Client: The target is the CRISPR-associated endoribonuclease Cas2 from Actinomycetaceae: MALDAIIAYDIASNRRRTRIAALLEGWGFRIQESVFQLSVSQAELAEIQRQLQELIVESDDVIHIYRLCRSCANGIVVLGTAPTIHDRGLYLGVW

The starting binder is a nanobody, numbered sequentially along its chain: DVQLQASGGGSVQAGGSLRLSCVASQNILDLLSLGWYRQVPGSQRERVALIADSFIGYAGSVEGRFTISRDNAKNSIYLQMNNLKPEDSAVYYCRAVGDKSYWGQGTQVTVSS

Co-folded model of the target and the binder:
């Protein structure tokens, strides 16, 4: 059973930030510079959380994980018509 | 940098089997995750199978038919694909996540009815 999650991060190290982004790109889509949306099983989200915990330095970094119910996910509103970072990456070939 | 070499694609009739291989240029135990993705022209790559430490996950469309495995001594991962369907036709890519995301070159899988 899949659920939606929003993962937002503020990471002090460029190296750690790049690793976190690479991990999350395999599971979902970047929706903001440091925000991803995932559609994954509960078991998959648990593994993602475990890997994120291993990657951060707790005194320097913070990650927020928001689990969404289906009706909550269906209620997401996007304002603005600029391409997302995902779409921008496709056009520019850079992330 | 991690280099990935994928192989094992080909043509097979529906119901058949193929085994994909991917060899990494460094010790795969040092990587966060390893996996297989596929892409049909005009579509985004989709996750097929993934190993992260002891966790193994599959896309719902392939669960029960495909098996991902690894051989740490050979720095390799494999995708055993059984009971292939025309919908499985795609270019298959292996991926490794380490200090960043690394991709192998694709290997074509074509399943005819």
């Amino acid at each position: 059973m899949a659920l939606d999650a929003i993962i937002a991060y503020d990471i002090a190290s460029n190296r750690r930030r790049t690793r976190i982004a690479a991990l999350l790109e395999g599971w979902g889509f970047r929706i903001q510079e440091s925000v991803f949306q995932l559609s994954v099983s509960q078991a998959e989200l648990a593994e993602i959380q475990r890997q994120l915990q291993e990657l951060i330095v707790e005194s320097d970094d913070v990650i927020h994980i928001y689990r969404l119910c289906r009706s909550c996910a269906n209620g997401i509103v996007v304002l603005g018509t600029a391409p997302t970072i995902h779409d921008r990456g496709l056009y520019l070939g850079v992330w | 940098d991690v280099q990935l070499q994928a192989s094992g694609g080909g043509s097979v009739q529906a119901g058949g089997s193929l085994r994909l291989s991917c060899v990494a240029s460094q010790n795969i135990l040092d990587l966060l995750s390893l996996g297989w993705y596929r892409q049909v022209p005009g579509s985004q790559r989709e996750r097929v199978a993934l190993i992260a430490d002891s966790f193994i996950g599959y896309a719902g469309s392939v669960e029960g038919r495909f098996t991902i495995s690894r051989d740490n001594a050979k720095n390799s991962i494999y995708l055993q694909m059984n009971n292939l369907k025309p919908e499985d036709s795609a270019v298959y890519y292996c991926r490794a996540v380490g200090d960043k995301s690394y991709w192998g070159q694709g290997t074509q899988v074509t399943v005819s009815s």

Where does it sit?

Consultant: On a largely helical face. Its CDR2 lies against the target's Trp27, Glu44, Glu47 and Arg50, CDR1 meets Gln51 and Leu55, and CDR3 reaches Arg19 and Ala22. All structures and binding effects here are computed, with no experimental test behind them.

Client: What does the first round's swap, D53N in CDR2, do?

Consultant: It is expected to hurt. Asp53 forms a salt bridge with the target's Arg50, which neutral asparagine cannot do, and the variant has no reliable placement.

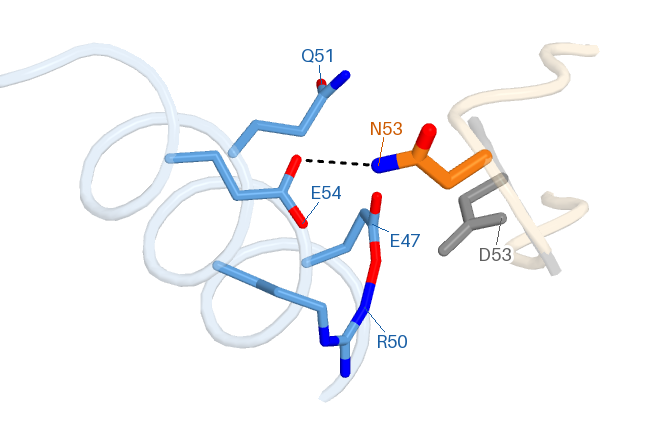
D53N near Glu47, Arg50 and Gln51, with the old side chain gray, the new one orange and target residues blue. Throughout, dashed lines are the polar contacts of just the one model drawn; the description keeps to bonds found in a majority of the models.

Client: And D99K, in CDR3?

Consultant: That gives a poorer predicted binder. Asp99 only grazes the target's Thr18 and Arg19. The variant's position is uncertain, but lysine plausibly brings repulsion near that arginine.

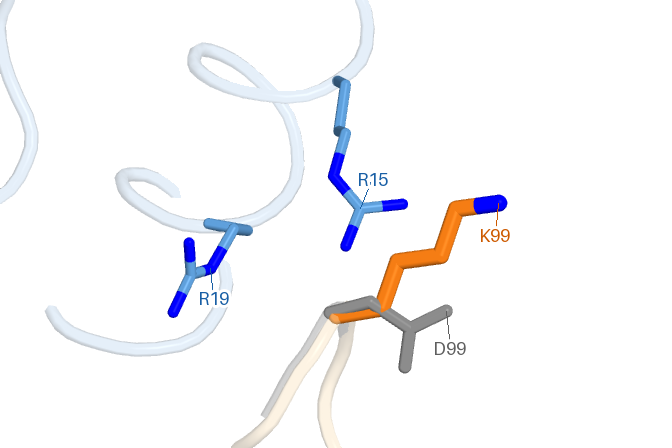
D99K overlaid on the earlier pose, beside the target's Arg15 and Arg19.

Client: What about D99T with S101V, both in CDR3?

Consultant: The pair is less likely to bind, by the model. It removes the acid near the target's Arg19 and the hydroxyl of Ser101, which skims Ala22. No dependable pose emerges, and neither swap can be blamed alone.

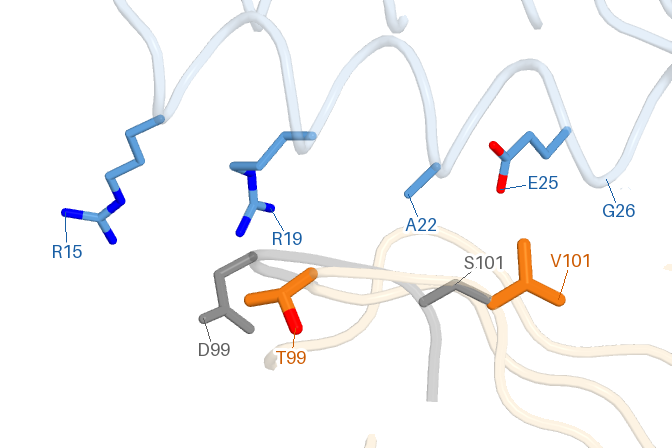
D99T and S101V, with the target's Arg15, Arg19, Ala22 and Glu25.

Client: How does L50F fare in CDR2?

Consultant: It is predicted to destabilize the complex. Leu50 rests against the target's Trp27. A rigid ring may fit there less easily, though the variant's pose is too uncertain to tell.

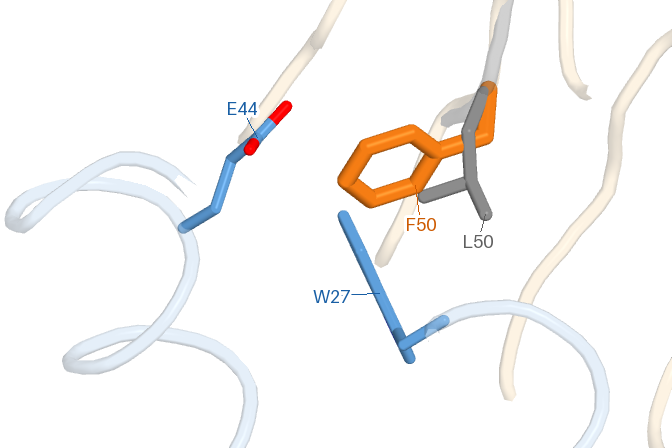
L50F overlaid on the earlier pose, near the target's Trp27 and Glu44.

Client: And A52K, in the same loop?

Consultant: This is expected to hurt, so the start remains the running best. Ala52 brushes the target's Glu47 and Gln51. Lysine could pair with glutamate in principle, but the variant finds no settled position; perhaps the side chain is too long.

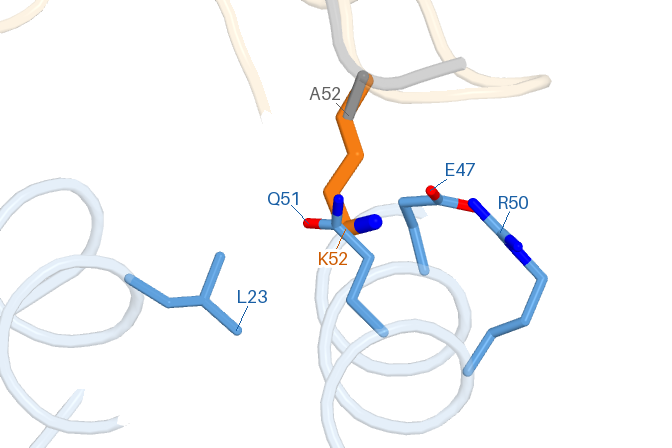
A52K overlaid on the earlier pose, among the target's Glu47, Arg50 and Gln51.

Client: What about L34M in CDR1 together with A52T?

Consultant: That is a far better predicted binder and becomes the running best. Residue 34 makes no consistent target contact before or after. Thr52 nestles against the target's Glu47 and hydrogen-bonds to it. The binder's Ser54 gains hydrogen bonds to Glu47 and Arg50, while Asp53 loses its salt bridge. The new polar network is a plausible cause, but a contribution from Met34 cannot be excluded.

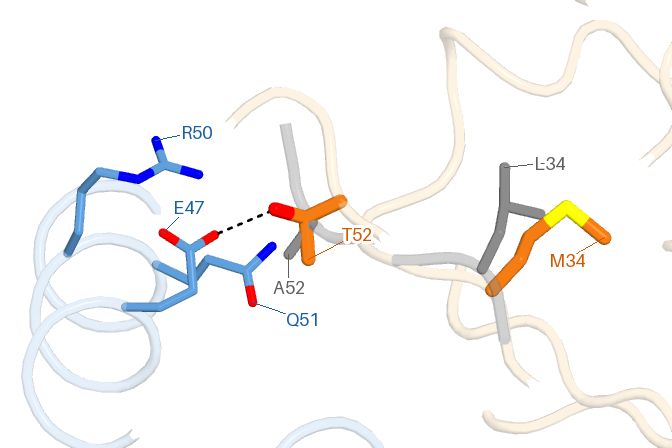
L34M and A52T, with the target's Glu47, Arg50 and Gln51.

Client: Next, T52I with G98N in CDR3?

Consultant: By the model, binding becomes far less likely. Isoleucine lacks the hydroxyl that bonds to the target's Glu47, and asparagine adds bulk where Gly98 lightly touches Arg19. Either could matter, and the variant cannot be placed reliably.

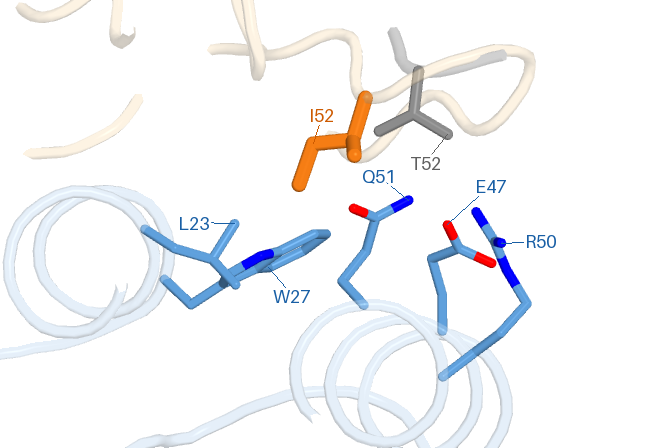
T52I, with the target's Trp27, Glu47, Arg50 and Gln51.

Client: And L32I, in CDR1?

Consultant: It makes a poorer predicted binder. Like leucine, Ile32 keeps a backbone hydrogen bond to the target's Gln51 and leans on Leu55. However, the binder's Thr52 loses its close fit against Glu47, so the different branching may shift the neighboring loop.

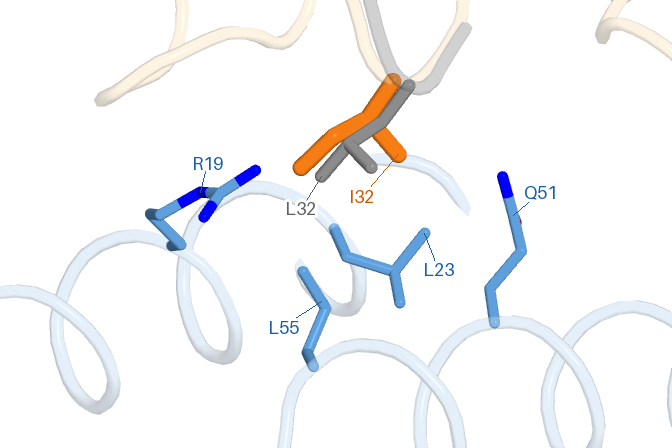
L32I beside the target's Arg19, Gln51 and Leu55.

Client: What does D99E do?

Consultant: It is predicted to stabilize the complex and joins the running best. Where aspartate only grazes the target, Glu99 forms salt bridges with its Arg15 and Arg19 and lies along Arg19. One extra methylene apparently brings the same charge within reach.

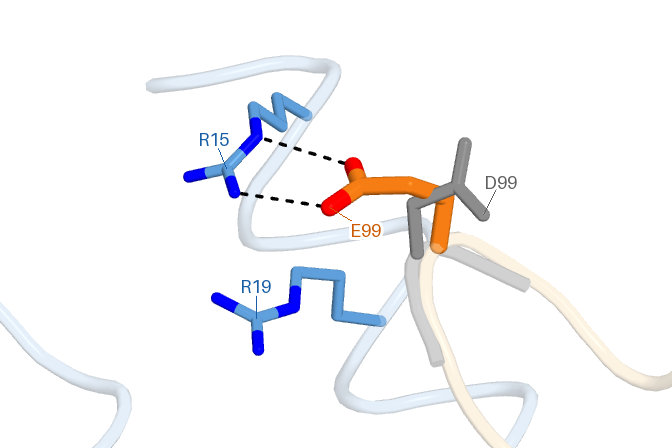
D99E with the target's Arg15 and Arg19.

Client: And G57S, in CDR2?

Consultant: That swap is expected to help and is carried forward. Gly57 has no lasting target contact, whereas Ser57 fits against Trp27 and Glu44 and hydrogen-bonds to the latter. A small hydroxyl seems to fill unused space. The binder's framework Arg45 also gains contact with the target's Trp95.

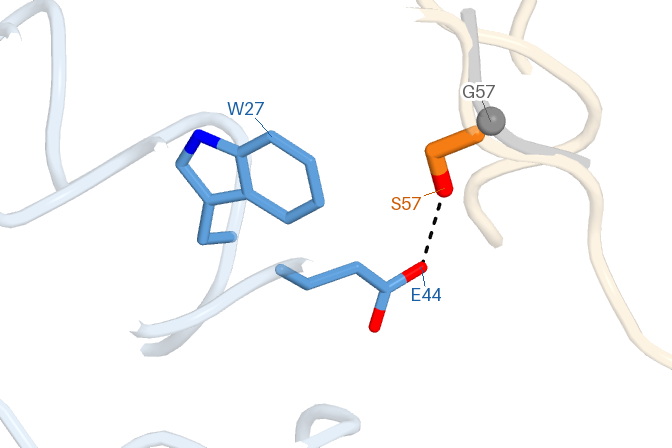
G57S next to the target's Trp27 and Glu44.

Client: How about L32Y with L50A?

Consultant: Together they give a much poorer predicted binder, with no trustworthy pose. Tyrosine may crowd the spot by the target's Leu55, and alanine may leave Trp27 uncovered, but this round cannot separate those effects.

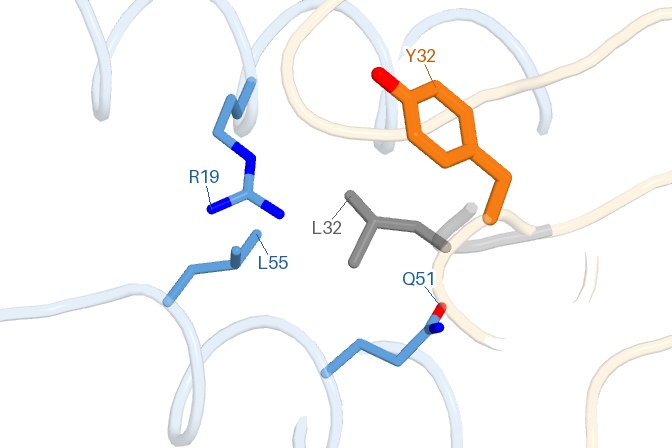
L32Y overlaid on the earlier pose, near the target's Arg19, Gln51 and Leu55.

Client: And L50F combined with S54E, both in CDR2?

Consultant: They are predicted to destabilize the complex greatly. Phe50 still meets the target's Trp27, and Glu54 replaces serine's hydrogen bond to Arg50 with a salt bridge. Yet the framework loses contacts: Tyr37 its fit against the target's Gly26, Arg45 its contact with Trp95, and Arg47 its hydrogen bond to Trp27's backbone. L50F is also unfavorable alone in round four, so Glu54's share is unclear.

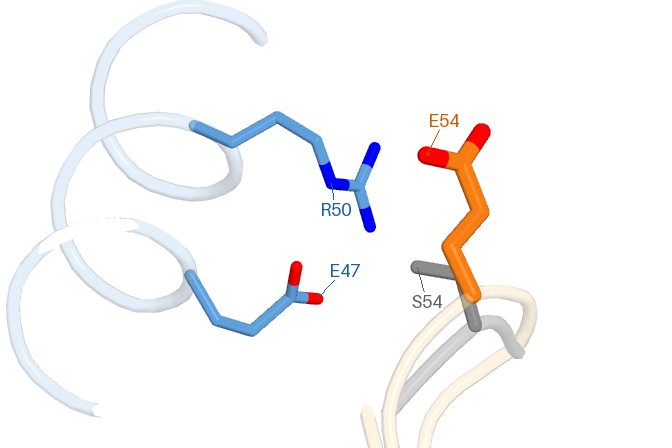
S54E with the target's Glu47 and Arg50.

Client: What about T52V?

Consultant: This variant is less likely to bind, by the model. Valine has threonine's shape and touches the target's Glu47 and Gln51, but cannot hydrogen-bond to Glu47. The binder's Ser54 also loses its bond to Arg50. New contacts from the binder's Leu32 to Arg19 and Gln44 to Phe29 do not compensate, which suggests the hydroxyl matters.

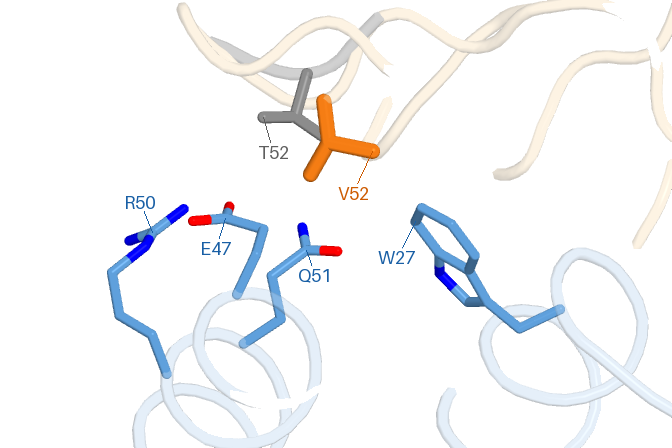
T52V among the target's Trp27, Glu47, Arg50 and Gln51.

Client: And L32M?

Consultant: It is expected to hurt. Met32 keeps leucine's contacts with the target's Gln51 and Leu55 and even reaches Arg19, so the contacts do not explain the decline.

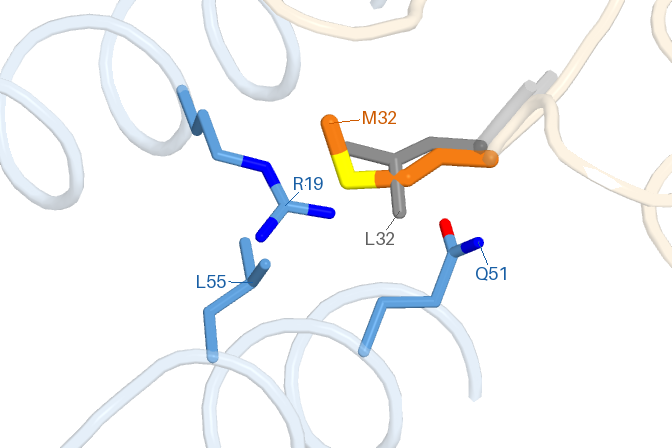
L32M with the target's Arg19, Gln51 and Leu55.

Client: How does S101W fare?

Consultant: The result is a poorer predicted binder. In the running best, Ser101 hydrogen-bonds to the target's Glu25. Trp101 does too, and covers Ala22, while the binder's Val97 gains contact with Leu23 and Gly98 a backbone bond to Arg19. But Glu99 loses its Arg19 salt bridge and Arg45 leaves the target's Trp95, so the bulk may displace more valuable contacts.

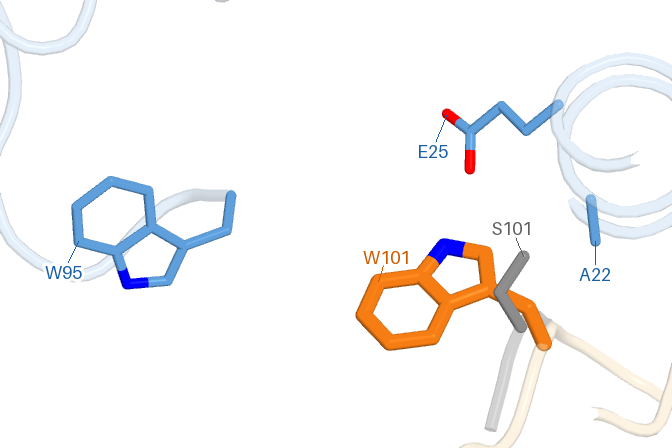
S101W near the target's Ala22, Glu25 and Trp95.

Client: And S101Y?

Consultant: That is predicted to destabilize the complex. Tyr101 lies against the target's Ala22 and Glu25, and the binder's Val97 again reaches Leu23, but the hydrogen bond to Glu25 disappears. With both rings, added contact seems to cost a polar interaction.

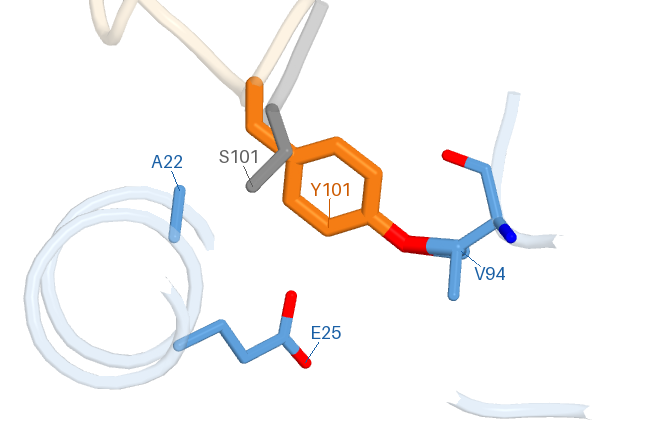
S101Y near the target's Ala22, Glu25 and Val94.

Client: What does E99Y do?

Consultant: The model makes it less likely to bind. Tyr99 rests on the target's Arg15 and Thr18 but forms neither of glutamate's salt bridges, and the binder's Arg45 loses touch with Trp95. A neutral ring appears a poor substitute for the charge.

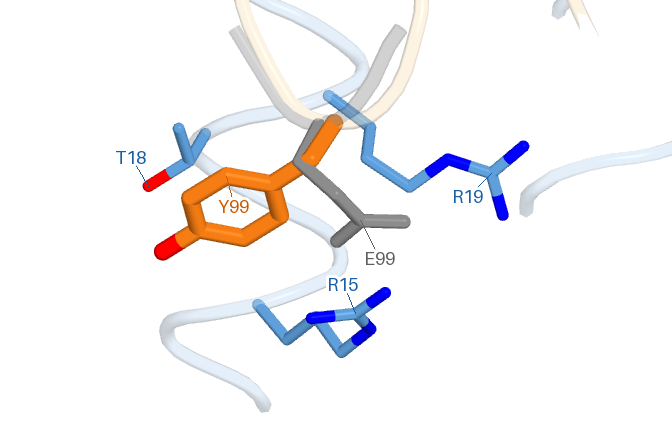
E99Y with the target's Arg15, Thr18 and Arg19.

Client: Which design is best overall?

Consultant: The one from round ten, with L34M, A52T, G57S and D99E. It is a far better predicted binder than the start, with a confidently modeled interface: DVQLQASGGGSVQAGGSLRLSCVASQNILDLLSMGWYRQVPGSQRERVALITDSFISYAGSVEGRFTISRDNAKNSIYLQMNNLKPEDSAVYYCRAVGEKSYWGQGTQVTVSS

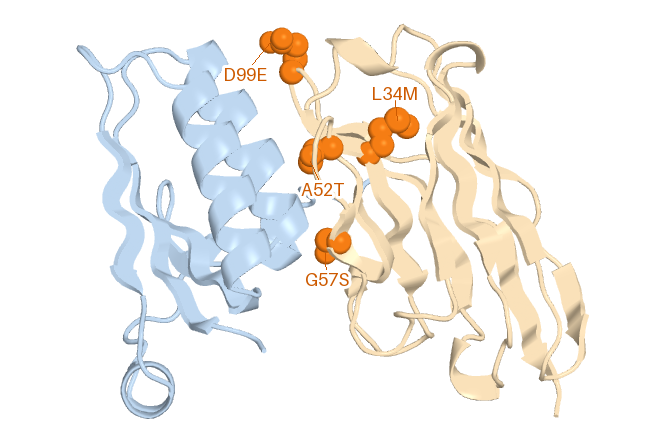
The whole final complex, with the target pale blue, the binder pale orange and the changed side chains as orange spheres.

Client: So what does this target want from a binder?

Consultant: The predictions favor small hydroxyl-bearing side chains in CDR2: Thr52 for the target's Glu47, Ser54 for Arg50 and Ser57 for Glu44. They also favor Asp53, which again bridges to Arg50 in the final design, despite lying near Glu47's like charge. In CDR3, they favor long, acidic Glu99 for the target's Arg15 and Arg19, and compact Ser101 for Glu25.

Leucine is preferred at binder positions 32 and 50, against the target's Leu55 and Trp27. The binder's Phe55 and Val97 supply further nonpolar contact, and framework Tyr37, Arg45 and Arg47 hold the target's Gly26, Trp95 and Trp27, respectively, though none of these is varied.

The predictions argue against aromatic rings at binder positions 50, 99 and 101, lysine at 52 or 99, and removing the hydroxyl at 52 or the charge at 53. Extra contact area is not favored when it costs an existing hydrogen bond or salt bridge.